# A minibinder against the methyltransferase TrmJ

Target, tRNA (cytidine/uridine-2'-O-)-methyltransferase TrmJ from Xanthomonadales: MAPELAEIALVLVETSHPGNIGSSARAAKTMGLRKLLLVSPRRFPDADATALASGADDVLDQAQVHDSLDQALDGYGVAYACSARRRGIRLPELNPRQFAAHALAQARSGPVAVVFGNERVGLSNAEIERCQYLVRIPSNPEFGSLNLAAALQLLTYELRMAALELVGKLKGKPDPRIPAPLGEMERMFVHLQQVLERIRFFGSRSPERMMARLRRLLQRGLPDAHEVAIMRGILSQIEYMLDHPGRDAGPQGVSEQDQG

Starting binder, 91 residues: MKEFYKKLMKAQVEALKKARDSGDAKKFGRVIASQTIFLYAFYLKVRDSGNDDPTDDDLYEAYADARAEFKDLMGDPMEYLKPFFDNFDKQ

Co-folded model of the target and the binder:
Amino acid sequence: MAPELAEIALVLVETSHPGNIGSSARAAKTMGLRKLLLVSPRRFPDADATALASGADDVLDQAQVHDSLDQALDGYGVAYACSARRRGIRLPELNPRQFAAHALAQARSGPVAVVFGNERVGLSNAEIERCQYLVRIPSNPEFGSLNLAAALQLLTYELRMAALELVGKLKGKPDPRIPAPLGEMERMFVHLQQVLERIRFFGSRSPERMMARLRRLLQRGLPDAHEVAIMRGILSQIEYMLDHPGRDAGPQGVSEQDQG
Amino acid sequence: MKEFYKKLMKAQVEALKKARDSGDAKKFGRVIASQTIFLYAFYLKVRDSGNDDPTDDDLYEAYADARAEFKDLMGDPMEYLKPFFDNFDKQ
């Protein structure tokens, strides 16, 4: 149907109950999604997952298992965190319908991931910070708890509806820019933090809070691989300057070359 | 080249020279890093505006927006950018 659905992966982080993995695979398949990534599941493969997948065994057979969220997201350009909580993190927030339209548009330019947390505790702040968008399912404020597979079913339903609407209408021009893979983005932020620590950029402030702000500032622009490489090149020049004091003027226009 | 970019580059170079001449490599690094982060964020904002040929007025508006946003998000690191902003403003 819509080829964009094939570019969307569903990521389950630290799922405790294998039945939820099975139910999630079934929910995904009913909506035309097939790519399942499991980050450190407690038990997988497991007969309870197979039993509840009923007819979606192929989704389970093709599921990838990763040791960390960073590993799972390494090749993905955009990640959406499904979470009911705002823990002081100011990511752009989408409701499920907005999410579906946005994710399909992004999927024209490369693979995207939708990330779901543990059944009891959800996603940690660190896990949410690896994503560019927060997706919050509006629920009854008097009883807002959603089972993992149910939350996944709701988001995949919205993806299916958006995909059906897209097939029935003329497509607009895709954005020609492809966001850098999230693995490259993460390596850039690790590099940035290391350099900022060396130059004592944070002063008396919490590095964790400042890095969260920097991630929000820089991630929402969805930089491509070339733009990431530019940032890393500048960071490397700062490192070179710190390692060789008095040799070079630095990377941004005070070099001896520019005086020529 | 647009007059906005000439003004921006002049402000940047003057601030970098002042920081380099202080002789403190970590202070110089903080100025470079601050300018890099700000200009990178400003660049992304202009890129995402959808305006393929922005006028100087468009660039001034985007710059003012980026500066206000940067202050709101970063707070204290604004001080590393003060010489750059002062140089830009006095032109």
């Amino acid at each position: 149907m819509a080829p964009e659905l094939a570019e969307i992966a569903l990521v389950l982080v630290e799922t405790s109950h294998p039945g939820n993995i099975g139910s999630s695979a079934r929910a995904a398949k009913t909506m035309g999604l097939r790519k399942l990534l499991l980050v450190s599941p407690r038990r997988f493969p497991d007969a309870d997952a197979t039993a509840l997948a009923s007819g979606a065994d192929d989704v389970l057979d093709q599921a990838q298992v990763h040791d960390s969220l960073d590993q799972a997201l390494d090749g993905y350009g955009v990640a959406y965190a499904c979470s009911a909580r705002r823990r002081g993190i100011r990511l752009p927030e989408l409701n499920p319908r907005q999410f579906a339209a946005h994710a399909l548009a992004q999927a024209r330019s490369g693979p995207v991931a939708v990330v779901f947390g543990n059944e009891r505790v959800g996603l940690s702040n660190a896990e949410i910070e690896r994503c560019q968008y927060l997706v919050r399912i509006p629920s009854n404020p008097e009883f807002g708890s959603l089972n993992l597979a149910a939350a996944l079913q709701l988001l995949t339903y919205e993806l299916r509806m958006a995909a059906l609407e897209l097939v029935g209408k003329l497509k607009g021009k895709p954005d020609p820019r492809i966001p850098a893979p999230l693995g490259e983005m993460e390596r850039m932020f690790v590099h940035l933090q290391q350099v900022l620590e060396r130059i004592r950029f944070f002063g008396s402030r919490s590095p964790e809070r400042m890095m969260a702000r920097l991630r929000r500032l820089l991630q929402r622009g969805l930089p491509d691989a070339h733009e990431v490489a530019i940032m890393r090149g500048i960071l490397s020049q700062i490192e070179y300057m710190l390692d060789h004091p008095g040799r070079d003027a630095g990377p941004q226009g005070v070099s001896e070359q520019d005086q020529g | 080249m647009k007059e906005f970019y000439k003004k921006l580059m002049k402000a940047q170079v003057e601030a970098l020279k002042k920081a380099r001449d202080s002789g403190d490599a970590k202070k110089f690094g903080r100025v470079i890093a601050s300018q890099t982060i700000f200009l990178y964020a400003f660049y992304l904002k202009v890129r995402d505006s959808g305006n393929d040929d922005p006028t100087d007025d468009d660039l001034y508006e985007a710059y003012a927006d980026a500066r206000a946003e940067f202050k709101d998000l970063m707070g204290d690191p604004m001080e590393y950018l003060k010489p750059f902003f002062d140089n830009f403003d006095k032109q």

The site was a largely helical surface of the target, with hydrophobic residues such as F201, L214, L217, M231 and M241 alongside charged ones such as R200, R220 and E227. In the starting design, binder helix 2 supplied most of the contacts, from K26 to D48. Binder helix 3 met the target between M210 and R220, and helix 4 met the target loop carrying F201 and R205.

Every binding call rested on assessing predicted structures, so structures and outcomes alike were computed, not measured. Each variant was built on the current lead and compared with it, beginning with the starting design.

## Helices 2 and 3 against the target helices

The call for T36E+L73Y was that predicted binding went sharply down. Binder T36, in helix 2, had rested against target M231 and I234. Binder L73, in helix 3, had touched target L217 and made a backbone hydrogen bond to R213. The variant could not be placed reliably, so its contacts were unknown. A carboxylate beside nonpolar side chains may have been costly, but its effect could not be separated from that of the bulkier tyrosine.

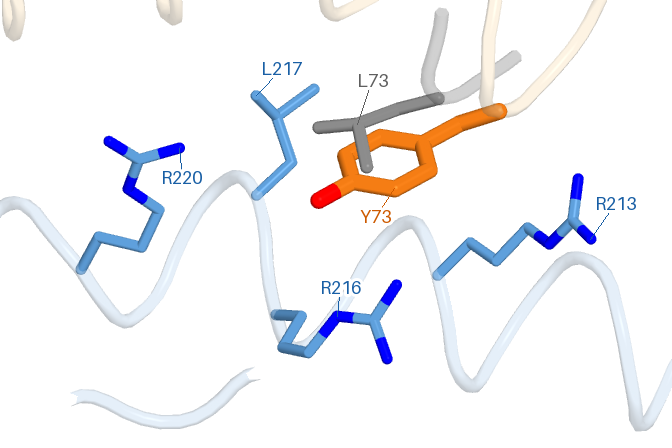
Binder L73Y, with the old side chain in gray, the new one in orange, and target R213, R216, L217 and R220 in blue. Each close-up shows one of several predicted models, with close polar atoms joined by dashes; some don't hold up in repeat predictions, and the text doesn't count them.

Per the model, Y40N+R47L probably impaired recognition of the target severely. In helix 2, Y40 had lain against target L218, E227 and M231 and hydrogen-bonded to the E227 backbone. Binder R47 had formed a salt bridge with target E227 and a hydrogen bond to the G221 backbone, though it also sat near the like-charged R177. No dependable binding mode emerged. Losing the aromatic surface, the charge pair or both could have explained this.

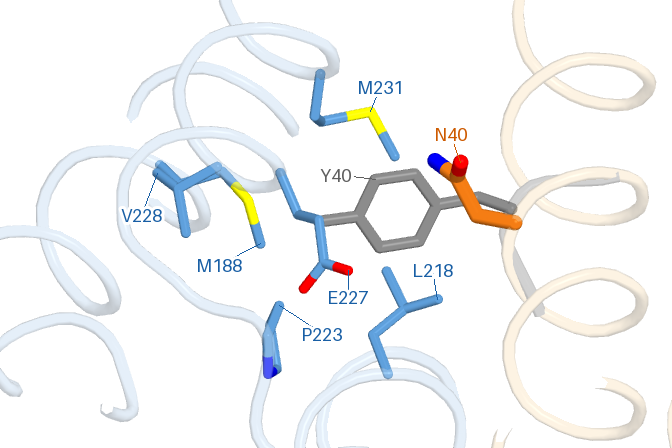
Binder Y40N, laid onto the earlier design's pose, near target L218, P223, E227 and M231.

What T36F did, basically, was reduce predicted binding. The phenylalanine met target M231 and I234 as threonine had, but the binder shifted. Binder Y40 gained contacts with target L217 and the L218 backbone, and binder E69 gained a backbone hydrogen bond to target R213. Meanwhile, target E227 lost its hydrogen bond from binder Y43 and its salt bridge with binder R47. Making room for the ring seemed to cost polar contacts farther along helix 2.

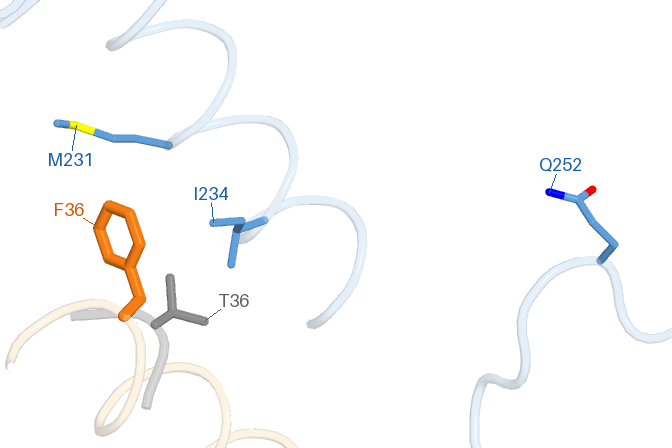
Binder T36F beside target M231, I234 and Q252.

Engineered into the current lead, F28L greatly loosened modelled binding. F28, early in helix 2, had leaned on target M241, and with leucine there the complex was too uncertain to read. Aromatic rings pair well with methionine's polarizable sulfur, so hydrophobicity alone may not have been enough at this position.

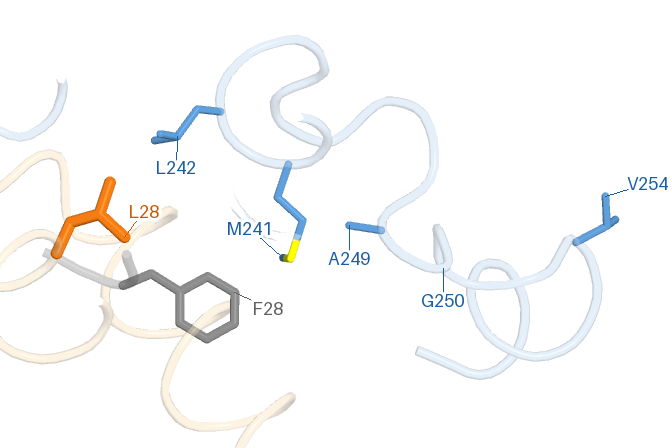
Binder F28L with target M241, L242 and A249.

For F70V, the computed call was a steep fall in binding. The ring of F70, in helix 3, had pressed against target L217, whereas valine only grazed it. The shorter side chain probably left a gap, and its β-branching may also have suited the helix poorly.

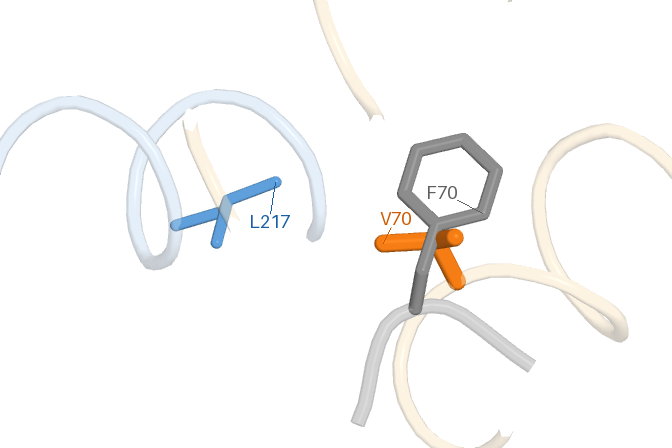
Binder F70V next to target L217.

According to the model, I32V+T36Q probably did major harm to recognition. In helix 2, I32 had contacted target I238, M241 and Q252, one turn from where T36 met target M231 and I234. The variant had no trustworthy placement. Valine removed nonpolar surface and glutamine added a longer polar group, and either could have spoiled the fit.

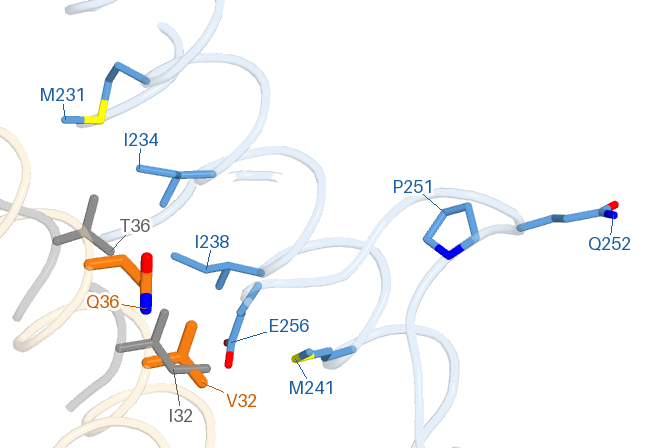
Binder I32V+T36Q among target M231, I234, I238, M241 and Q252.

## Helix 2, from target I199 to E227

In essence, R30D lowered predicted binding. Binder R30 had stretched along target I199, R200 and F201 and hydrogen-bonded to the I199 backbone. Aspartate only brushed I199 and F201. Elsewhere, binder K26 gained a hydrogen bond to the target R200 backbone and binder E69 reached target L217, while binder I32 lost target M241. Arginine's reach and hydrogen-bond donors apparently mattered more than a negative charge near target R200.

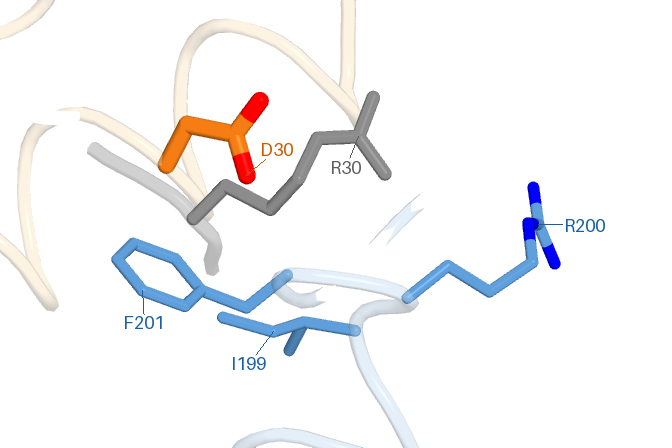
Binder R30D alongside target I199, R200 and F201.

Built into the current lead, Y40L weakened computed binding. Leucine kept the contact with target L218, but gave up those with E227 and M231, including the backbone hydrogen bond. A new contact between binder E69 and target L217 did not make up the difference. Tyrosine probably suited the position by combining a broad ring with a polar tip.

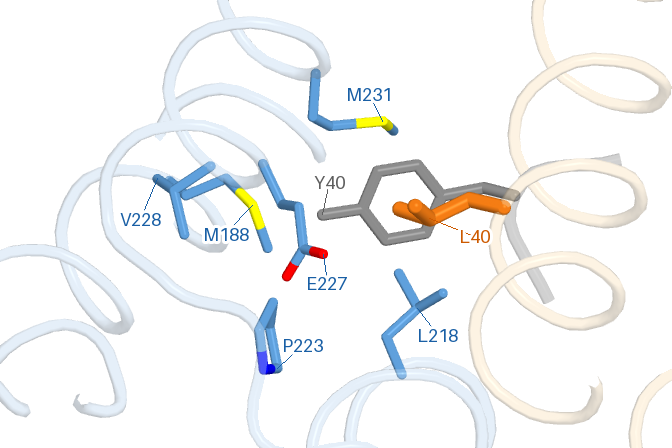
Binder Y40L with target L218, P223, E227 and M231.

The call on L44W was that expected binding dropped heavily. Binder L44 had sat against target G221, and the tryptophan variant yielded no credible complex. Contact with glycine means a close approach to the main chain, so there may have been no room for an indole.

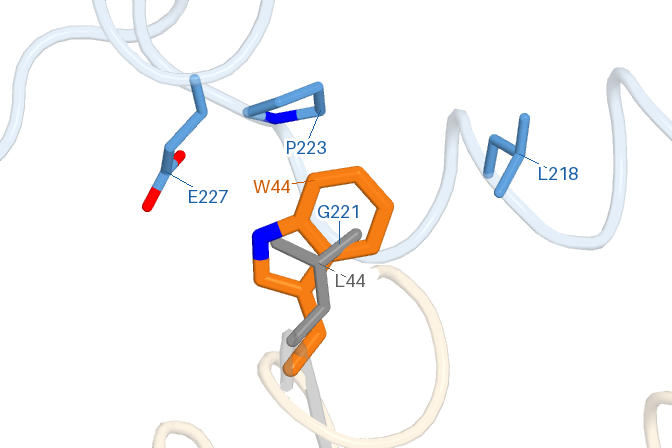
Binder L44W, superimposed on the earlier design's pose, near target L218, G221, P223 and E227.

Per the model, K26R probably enhanced recognition of the target. Lysine, near the start of helix 2, had contacted target I199. Arginine kept that contact, extended along R200 and hydrogen-bonded to the R198 backbone. These gains apparently outweighed both the nearby positive charge of target R200 and the loss of contact between binder P77 and target F201. The K26R variant became the current lead.

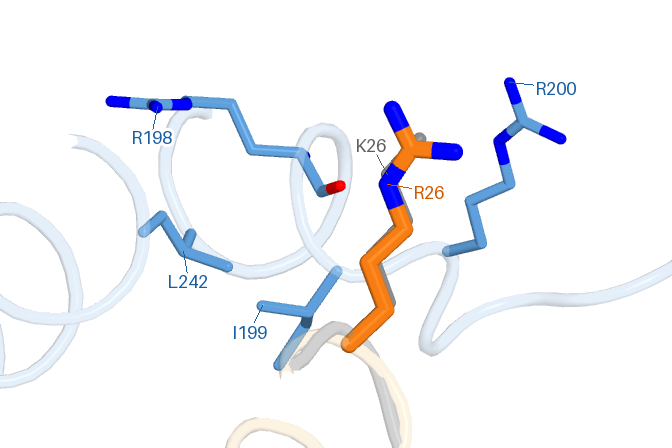
Binder K26R beside target R198, I199, R200 and L242.

## Around the target's F201 loop and L242

What F42W+P77S did was leave predicted binding about where it had been. Binder position 42, in helix 2, made no lasting target contact with either ring. In helix 4, P77 had only skimmed target R205, while serine settled against F201. That contact brought no clear net benefit, and neither substitution was carried forward.

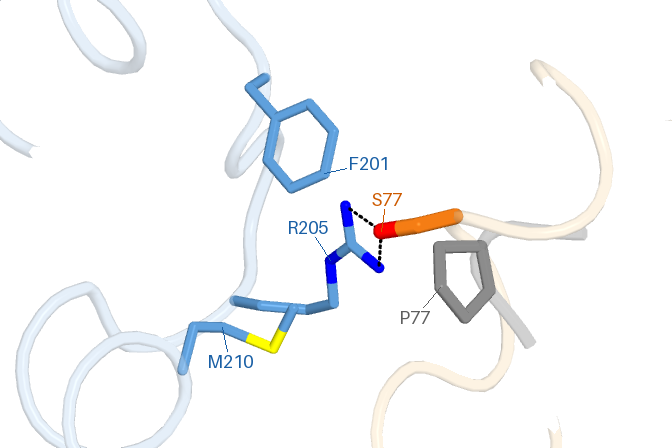
Binder P77S near target F201, R205 and M210.

Introduced into the current lead, S34L+T36L loosened modelled binding drastically. In helix 2, S34 had made glancing contact with target F201, and T36 had adjoined target M231 and I234. The variant's position on the target was unresolved. Crowding at 36 would have been consistent with the other enlargements there, although S34L could also have been responsible.

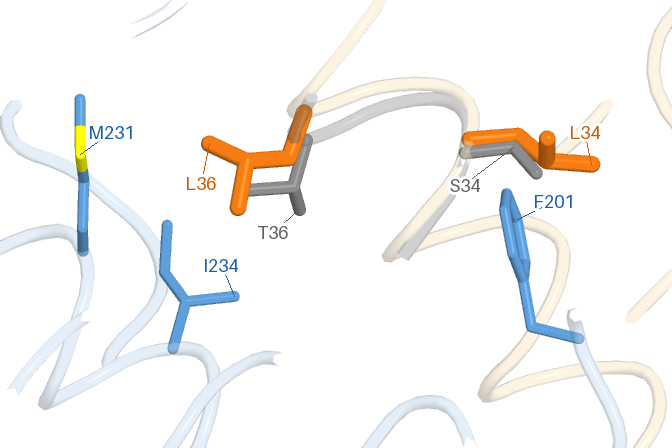
Binder S34L+T36L with target F201, M231 and I234.

The call for R26Y+D76G was that predicted binding went up. Binder Y26 gave up arginine's hydrogen bond but spread across target R198, I199, R200 and L242, with no positive charge to repel R200. In helix 4, D76 had made a backbone hydrogen bond to target R205, which glycine scarcely reached, and binder P77 regained target F201. Broader packing at 26 and a freer backbone at 76 were both plausible causes, but neither was isolated. Both substitutions passed into the current lead.

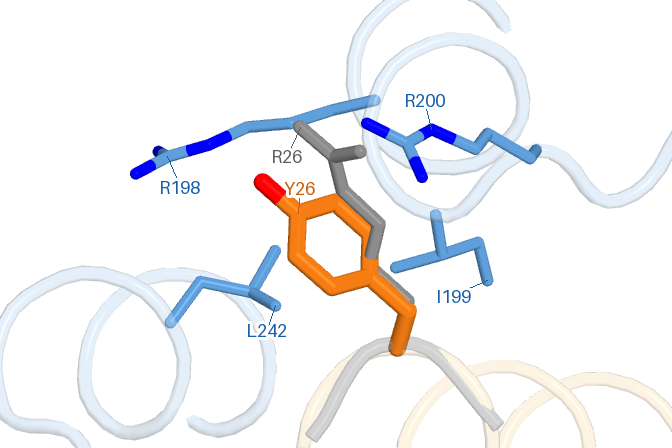
Binder R26Y among target R198, I199, R200 and L242.

By the model's estimate, A25L probably impaired recognition. In helix 2, A25 had lightly touched target M241 and L242, while leucine engaged M241 and P245. Binder Y40, Y43 and R47 gained contacts with target M231, E227 and R177, respectively. However, binder A33 lost target F201, and binder R47 no longer rested on target G221. This mixed exchange did not clearly explain the decline.

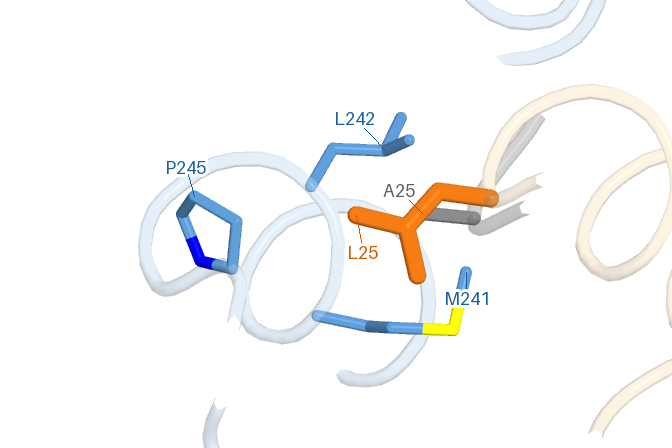
Binder A25L next to target M241, L242 and P245.

## Helix 4 and the other flanking helices

Basically, D89N left computed binding much as it was. Neither aspartate nor asparagine at this helix 4 position held a steady contact with the target, so the charge probably mattered little to the interface. The substitution was not kept.

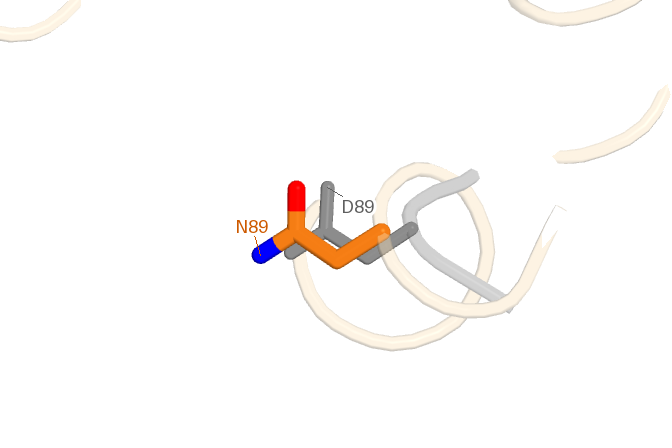
Binder D89N, with no target residue close enough to be drawn.

Engineered into the current lead, Y5E+M74F loosened predicted binding. Y5, in helix 1, had only a marginal contact with target G260, and glutamate had no stable one. M74, in helix 3, had nestled among target F201, M210 and L214, none of which phenylalanine retained. Binder R47 also lost its packing against target G221. Flexible methionine may have fitted where a rigid ring could not, though an effect of Y5E was not excluded.

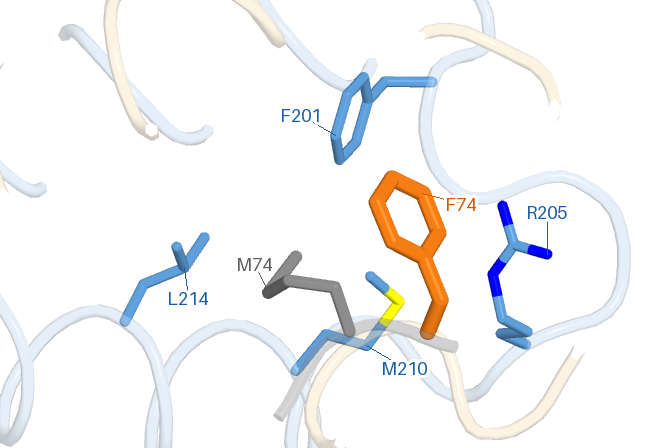
Binder M74F with target F201, R205, M210 and L214.

For G76D+P77Q, the call was that modelled binding went down. Binder G76 had just reached target R205, and the restored aspartate made no persistent contact. Binder P77 had lain against target F201 and M210, which glutamine traded for a hydrogen bond to the F202 backbone. Binder M74 also lost target L214. Disruption of this hydrophobic cluster was a likely cause, but the two substitutions could not be judged separately.

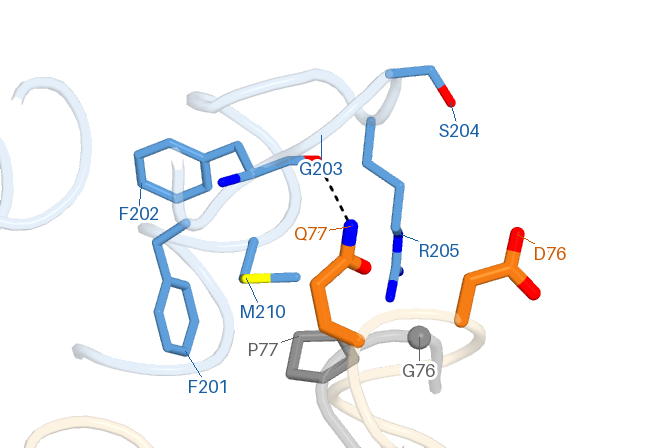
Binder G76D+P77Q near target F201, F202, R205 and M210.

## The whole interface

The best design was the lead produced by R26Y+D76G, which differed from the start by K26Y+D76G. Its predicted binding was far better than that of the starting design, and its interface was modelled with confidence.

Final binder: MKEFYKKLMKAQVEALKKARDSGDAYKFGRVIASQTIFLYAFYLKVRDSGNDDPTDDDLYEAYADARAEFKDLMGGPMEYLKPFFDNFDKQ

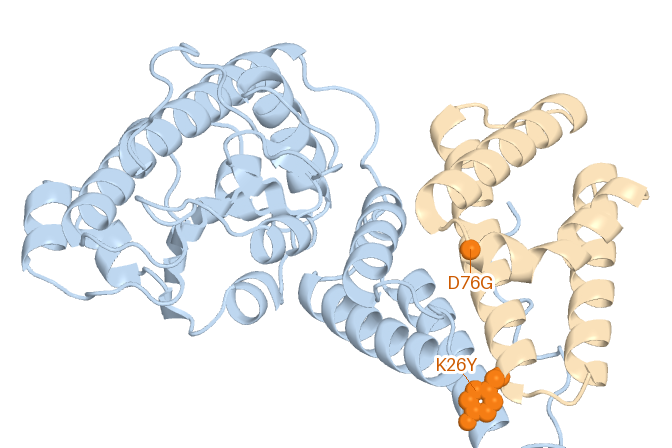
The whole final complex, with the target in pale blue, the binder in pale orange and the changes from the start, K26Y+D76G, as orange spheres.

The predictions favored a closely fitted hydrophobic face on helix 2. Binder F28 and I32 met target M241, compact T36 met target M231, Y40 offered both a ring and a hydrogen bond to target L218, and L44 lay against target G221. Polar side chains bracketed this face, with binder R30 and R47 hydrogen-bonding to the target backbone at I199 and G221, and binder Y43 to target E227. At binder position 26, arginine was preferred to lysine, and tyrosine did better still when paired with G76.

Beyond helix 2, the predictions favored an aromatic ring at binder 70, along with flexible M74 and nonpolar P77 against target F201 and M210. They argued against adding bulk at binder 25, 36 or 44, trimming the aromatics at 28, 40 or 70, and replacing R30 with a short acid. Variants with changes at binder 42 or 89, away from the target, offered no predicted gain.